Researcher: The target is the FecR C-terminal domain-containing protein from the Rhizobium/Agrobacterium group.

Target sequence: MDNAPLSYVIEEMSRHFYGRIVVASSALADRRVSGTTKVANTDDALAFVTKALGVKVTRLGPLIVIRQ

Starting nanobody, numbered sequentially along the chain: QVQLVESGGGSVQAGGSLRLSCAASGYTSSIIVMGWFRQAPGKEREGVAALRLRGGTAYYADSVKGRFTVSLDNAKNTVYLQMNSLKPEDTALYYCAAFTKSPYSSSSSFVSAYWGQGTQVTVSA

Here is the predicted structure of the unmutated complex.
């Protein structure tokens, strides 16, 4: 991915995740990421987003909350 | 737009129980998930339990599953956390959270987050 919106990355991850991913910040909606990850692997993609953007991730079973 | 007020915190010995309450007011019709997070000194805030208001699905962290129960009183716009078999490791500041649909995004994944001030829970050995 080259300068892709976070919303695009989350949408692609959601296609491969059986639960629900929510992004709890409007400020994150405009953030952009660059690099390579497999969005089909939810753990790898979450680690990539966390590292690239410095965000926090909370898992409550099939609910994933991404926040600052 | 949404205000959250927590209550019910306190001190209890290990093995004890507490019930937290979170009353929501303001623009509550937009809330899609309510839940509980906690933060112990020197640690990051972590999710504890959440409830999807539509359908009533409850979610729990593995560390509290079987001991904590999240529930909703729809008539009072109040979410509860029943905490049983408390351990010293449960000591933390407990925050209520509400996630509302964002008016600024077409994606259903982007939500606005509202947080309460927190209520302290202290569990003695």
């Amino acid at each position: 991915m080259d300068n892709a919106p976070l919303s695009y990355v989350i949408e692609e991850m959601s296609r491969h995740f059986y639960g629900r991913i929510v992004v709890a910040s409007s400020a994150l909606a405009d953030r952009r990421v660059s690099g390579t990850t497999k969005v089909a692997n939810t753990d790898d993609a979450l680690a990539f987003v966390t590292k690239a953007l410095g965000v926090k991730v909370t898992r409550l079973g099939p609910l994933i909350v991404i926040r600052q | 737009q949404v205000q959250l007020v927590e209550s019910g915190g306190g001190s209890v010995q290990a093995g004890g129980s507490l019930r937290l309450s979170c009353a929501a007011s303001g623009y509550t019709s937009s809330i899609i998930v309510m839940g509980w997070f906690r933060q112990a000194p020197g640690k990051e805030r972590e999710g504890v339990a959440a409830l999807r208001l539509r359908g009533g699905t409850a979610y729990y962290a593995d560390s509290v599953k079987g001991r904590f129960t999240v529930s909703l009183d729809n008539a009072k716009n109040t979410v509860y956390l029943q905490m049983n078999s408390l351990k010293p490791e449960d000591t933390a500041l407990y925050y209520c959270a509400a996630f509302t649909k964002s008016p600024y995004s077409s994606s259903s994944s982007f939500v606005s987050a509202y947080w309460g001030q927190g209520t302290q829970v202290t569990v003695s050995a």

Modeller: All structures and binding effects here are predictions, not experimental measurements.

Researcher: What does V111M+A113S do, in the binder's CDR3?

Modeller: It ranks higher and becomes the template. Met111 keeps valine's backbone hydrogen bonds to target Val23 and Ser25 and still rests against Val22, though no longer against Ala24. Where alanine only grazed target Ala24, Ser113 hydrogen-bonds to its backbone. Binder Glu44 also gains a salt bridge to target Lys56. The new polar contacts may explain the gain, but neither edit is tested alone.

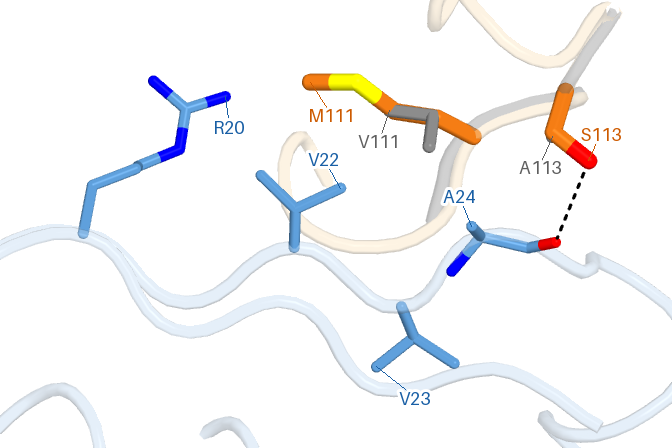
V111M+A113S beside target Arg20, Val22, Val23 and Ala24, with old side chains gray, new ones orange and target residues blue. These views use one predicted model apiece and draw its polar contacts as dashes; the text counts only contacts that most of the models share.

Researcher: And F110Y+M111V, in the same loop?

Modeller: That is predicted to weaken binding sharply, with no reliable placement of the binder. In the template, Phe110 sits among target Leu6, Ser7, Ile10, Val23, Leu28 and Ala29, a mostly hydrophobic pocket. Since valine at 111 was compatible with the starting interface, the likelier problem is tyrosine's hydroxyl, which is costly to bury.

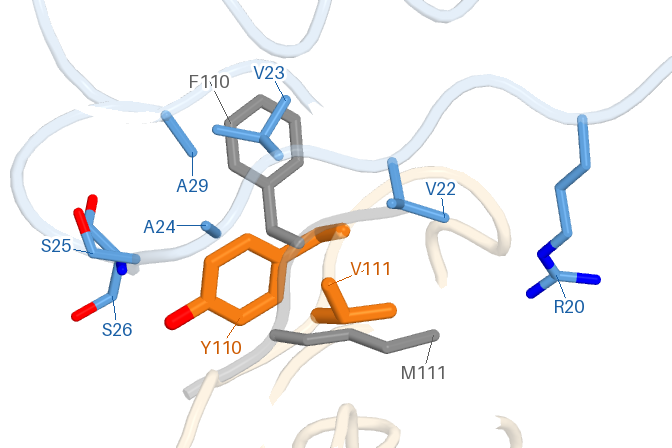
F110Y+M111V with target Arg20, Val22 through Ser26, and Ala29.

Researcher: How about Y59W in CDR2 with S102G+F110I in CDR3?

Modeller: The modelled interface deteriorates, and the binder shifts. Tyr59 covered target Leu60, Pro62 and Leu63, whereas tryptophan reaches only Pro62. Ile110 meets target Ile10 and Glu11 instead of filling the pocket, and Gly102 gives up a faint contact with target Ser26. Binder Ser109 also loses its hydrogen bonds to target Ile21 and Val23. Hydrophobicity alone seems insufficient without the matching shape.

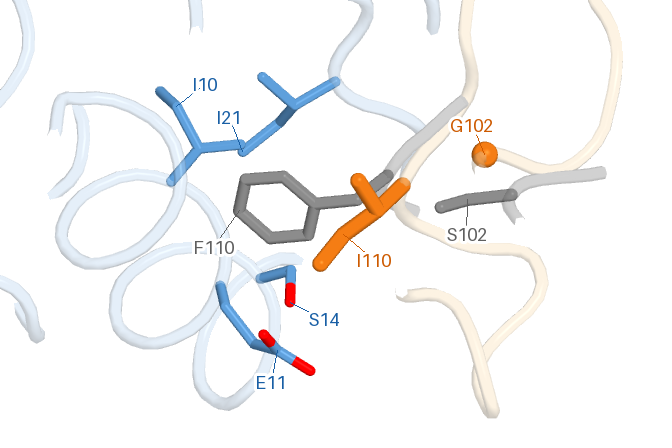
F110I and S102G near target Ile10, Glu11, Ser14 and Ile21, with the old binder laid onto the new pose.

Researcher: What happens with R52L in CDR2 and S112D in CDR3?

Modeller: The pair is predicted to boost binding greatly, and both edits enter the template. Arg52 had no stable contact, and in the starting design it lay near target Arg20, a like charge. Leucine removes that charge and lies against Arg20. Asp112 hydrogen-bonds to target Ser26, which serine did not. Binder Met111 adds a backbone bond to Ser26 too, although binder Ser108 loses its bond to Arg20. Charge relief and better anchoring of the loop could both contribute.

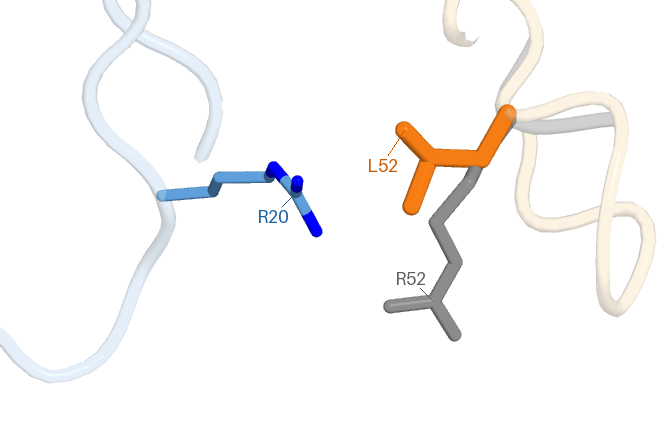
R52L next to target Arg20.

Researcher: What about Y59V+S102A?

Modeller: This mutant ranks lower. Val59 touches the same target residues as tyrosine, Leu60, Pro62 and Leu63, though presumably with less surface. Ala102, like serine, only brushes target Ser26. Binder Ser108 regains its bond to target Arg20, but Met111 loses its backbone bond to Ser26 and Ser113 no longer nestles against Ala24. The contacts at the edited positions explain little.

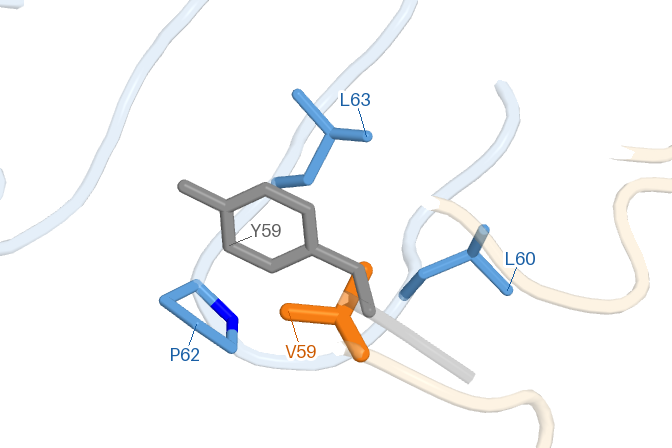
Y59V against target Leu60, Pro62 and Leu63.

Researcher: And the neighbouring edits S109N+F110G?

Modeller: They are predicted to be strongly deleterious. Glycine has no side chain to fill the pocket and makes only glancing contact with target Val23 and Ala29. Asn109 keeps the backbone bond to target Val23 and reaches Ile10, but lacks serine's bond to the Ile21 backbone. The emptied pocket is probably the larger cost.

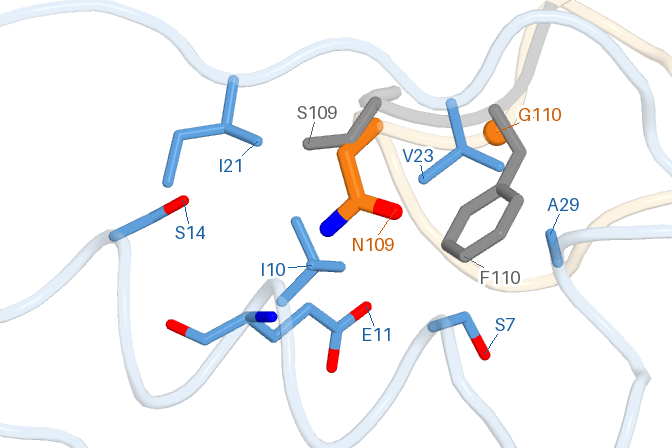
S109N+F110G among target Ser7, Ile10, Glu11, Ser14, Ile21, Val23 and Ala29.

Researcher: How does Y59L+S102A+D112N fare?

Modeller: It ranks far lower, and its binding position is too uncertain to read contacts from. The edits remove the ring that lay over target Leu60, Pro62 and Leu63, trim a peripheral serine, and neutralise the aspartate bonded to target Ser26. Asparagine is generally a weaker hydrogen-bond acceptor than aspartate, but the loss cannot be assigned to one edit.

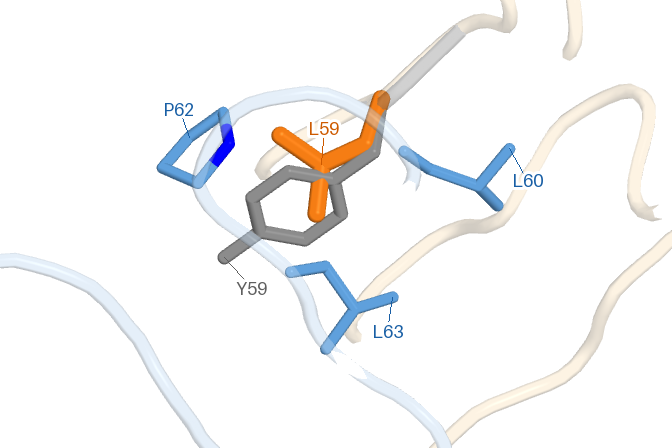
Y59L near target Leu60, Pro62 and Leu63, with the mutant laid onto the template's pose.

Researcher: What does S109Y+D112Q+S113T do to CDR3?

Modeller: It is predicted to diminish binding. Tyr109 spreads over target Ile10, Glu11 and Ser14 but gives up the bond to Ile21, and binder Phe110 loses touch with Ile10. The longer, neutral Gln112 merely skims target Ser26. Thr113 keeps the hydrogen bond to target Ala24 without the close packing, and binder Leu52 leaves target Arg20. The added bulk apparently does not repay those losses.

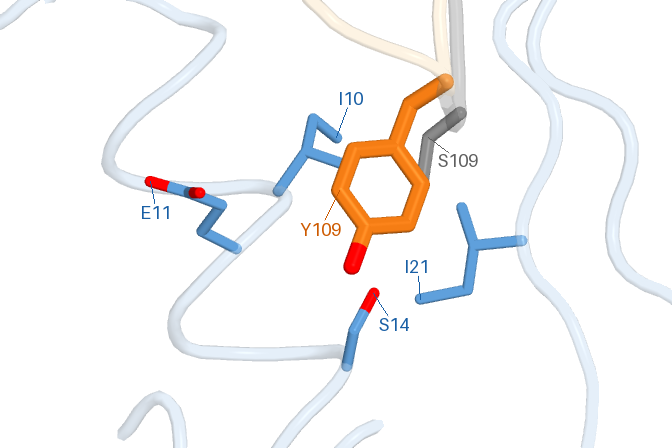
S109Y with target Ile10, Glu11, Ser14 and Ile21.

Researcher: And R54S in CDR2, together with S102G+F110Y?

Modeller: The modelled interface deteriorates badly. Neither residue at 54 holds a contact, and Gly102 drops only a marginal one. Tyr110 hydrogen-bonds to the backbone of target Leu6 and Ser7, yet loses phenylalanine's packing with Leu6, Ile10, Ser26 and Leu28. Binder Leu52 also comes off target Arg20. Even with polar partners, tyrosine appears to fit this pocket poorly.

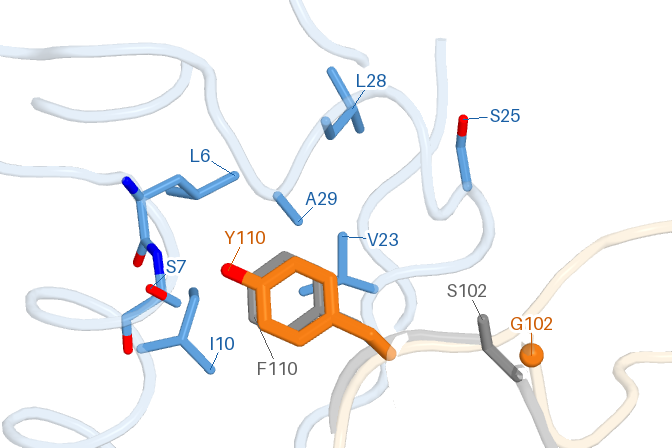
F110Y and S102G with target Leu6, Ser7, Ile10, Val23, Ser25, Leu28 and Ala29.

Researcher: What about S109N+S113A?

Modeller: That is predicted to be neutral, so the template stays. Asn109 keeps serine's bonds to target Ile21 and Val23 and adds contact with Ile10, while binder Asp112 gains a bond to the backbone of target Ser26. Against that, Ala113 has no hydroxyl to offer target Ala24, and binder Leu52 loses target Arg20. Gains and losses may cancel.

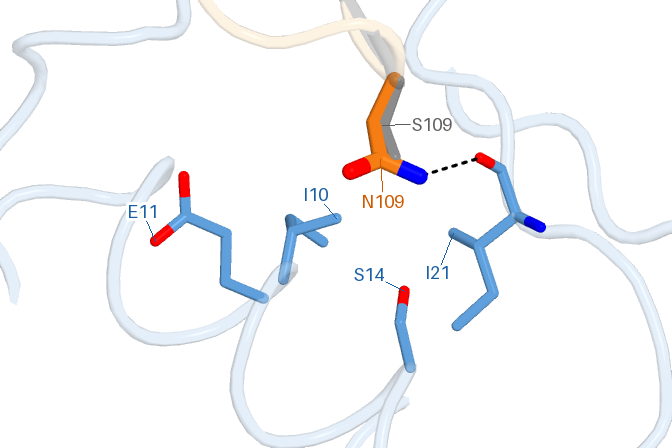
S109N beside target Ile10, Glu11, Ser14 and Ile21.

Researcher: And S102P+M111V?

Modeller: Binding is predicted to weaken. Pro102 stays at the fringe of target Ser26. Val111 keeps the backbone bonds and touches target Ala24 as well as Val22, but binder Ser113 loses its packing with Ala24, and Leu52 its contact with target Arg20. Branched valine may sit less comfortably here than flexible methionine, though proline's part is not separated.

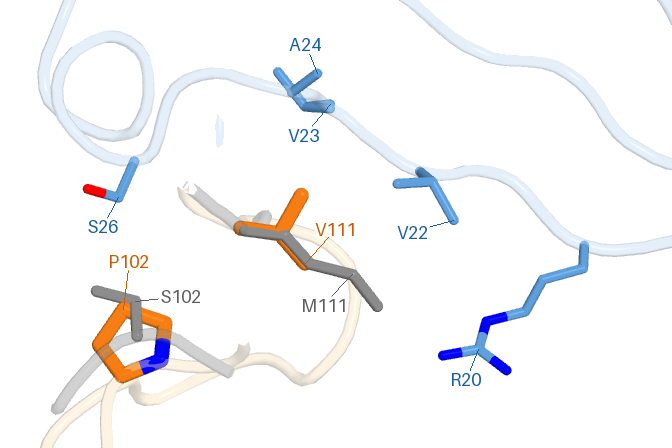
S102P+M111V with target Arg20, Val22, Val23, Ala24 and Ser26.

Researcher: What of L53T in CDR2, with S102P+S109N?

Modeller: This mutant ranks higher, and all three edits join the template. Asn109 retains the bonds to target Ile21 and Val23, leans on Ile10 and now hydrogen-bonds to Ser14, so its amide seems to bridge the target's strand and helix. Position 53 has no lasting contact before or after, and Pro102 hardly meets target Ser26. Those two could act through loop shape, so asparagine cannot take sole credit.

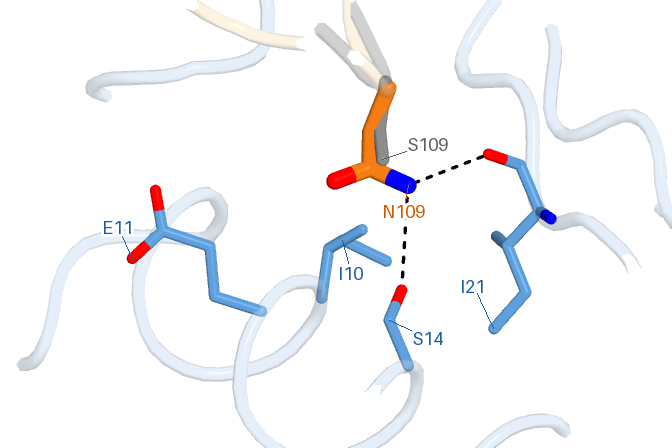
S109N with target Ile10, Glu11, Ser14 and Ile21 around it.

Researcher: How does F110Y+D112H+S113A compare?

Modeller: It is predicted to be highly deleterious, and the binder moves. Tyr110 keeps target Ser7, Ile10 and Val23 but loses Leu6, Leu28 and Ala29. His112 forfeits the bond to target Ser26, and Ala113 the bond to Ala24. Binder Tyr59 also slips off target Leu60 and Leu63. A new salt bridge from binder Glu44 to target Arg67 does not appear to compensate for the loosened CDR3.

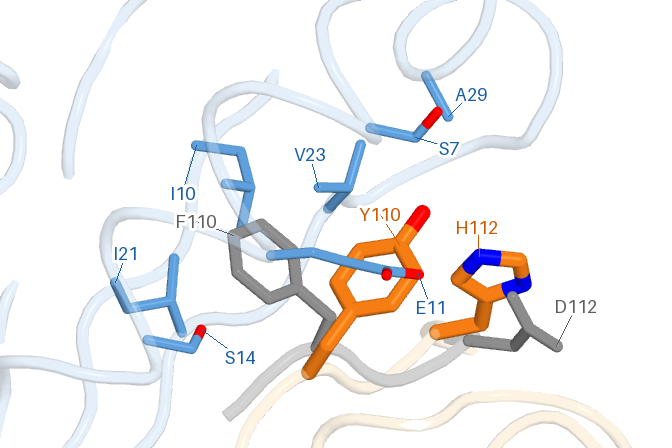
F110Y and D112H near target Ser7, Ile10, Glu11, Ser14, Ile21, Val23 and Ala29, with the old binder laid onto the new pose.

Researcher: What about A50Y in CDR2 with F110Q?

Modeller: It ranks much lower, with no dependable binding mode. Ala50 lay just within reach of target Leu60 and Leu63, so tyrosine might crowd them. Glutamine swaps the pocket's aromatic ring for a polar amide. Either could be disruptive.

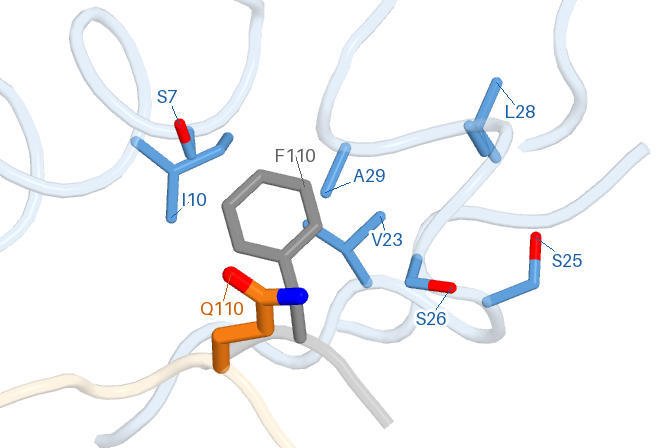
F110Q with target Ser7, Ile10, Val23, Ser25, Ser26, Leu28 and Ala29.

Researcher: And A50V+Y59F+F110Y?

Modeller: These edits are predicted to diminish binding severely. Val50 makes fuller contact with target Leu60 and Leu63, while Phe59 loses Leu63. Tyr110 bonds to the backbone of target Ser26, abandoning Leu6, Ser7, Ile10 and Leu28. Binder Met111 and Asp112 lose their own bonds to Ser26, and Asn109 its bond to target Ile21. The misplaced ring plausibly disturbs its neighbours.

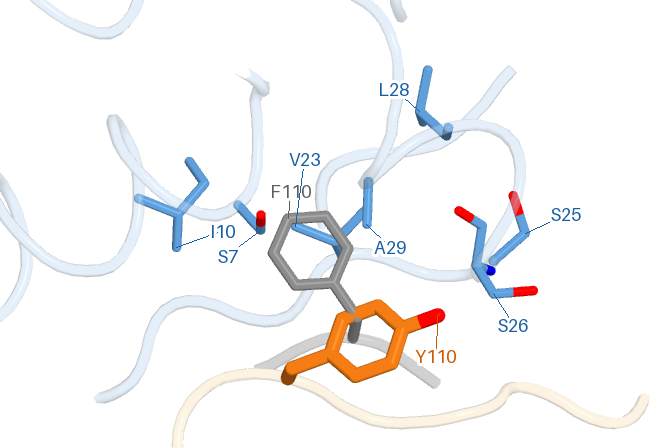
F110Y among target Ser7, Ile10, Val23, Ser25, Ser26, Leu28 and Ala29.

Researcher: What does L52S+Y59F do, within CDR2?

Modeller: The modelled interface deteriorates greatly. Ser52 no longer reaches target Arg20, whereas Phe59 keeps tyrosine's contacts with target Leu60, Pro62 and Leu63. That suggests leucine supplies useful packing beyond removing a charge. Still, the neutral mutant also lacked that Arg20 contact, so the size of this drop is not fully explained, and the hydroxyl of Tyr59 may matter.

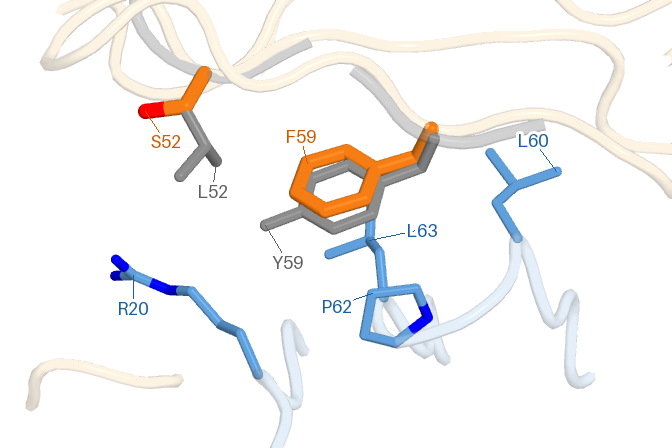
L52S+Y59F with target Arg20, Leu60, Pro62 and Leu63.

Researcher: Which design comes out best overall?

Modeller: The template carrying R52L+L53T+S102P+S109N+V111M+S112D+A113S. It ranks far higher than the start, and its interface is predicted with confidence.

Its sequence is: QVQLVESGGGSVQAGGSLRLSCAASGYTSSIIVMGWFRQAPGKEREGVAALLTRGGTAYYADSVKGRFTVSLDNAKNTVYLQMNSLKPEDTALYYCAAFTKPPYSSSSNFMDSYWGQGTQVTVSA

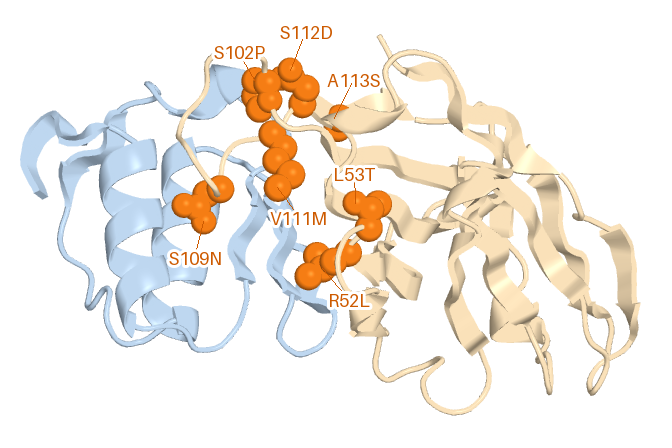
The whole final complex, with the target pale blue, the binder pale orange and side chains that differ from the start as orange spheres.

Researcher: So what does this target want from a binder?

Modeller: The predictions favor a CDR3 whose backbone pairs with the target from Val23 to Ser26, with Phe110 filling the pocket between Leu6, Ile10, Val23, Leu28 and Ala29. Around that anchor they favor compact hydrogen-bonding side chains: Asn109 for target Ser14 and Ile21, Asp112 for Ser26 and Ser113 for Ala24. Binder Met111 supplies a flexible hydrophobic contact with target Val22.

In CDR2 they favor uncharged, hydrophobic Leu52 against target Arg20, and Tyr59 over target Leu60, Pro62 and Leu63. Unedited binder residues complete the modelled interface: Phe99 against target Ala24 and Val65, Phe37 against Thr58, and Arg45 and Trp115 at Arg67.

Every mutant that replaces Phe110 or Tyr59 ranks lower, even with the closest aromatic substitute. The predictions also discourage a positive or very small residue at 52, a large ring at 109 and giving up aspartate at 112. Because the edits always come in combinations, these single-position preferences remain inferences.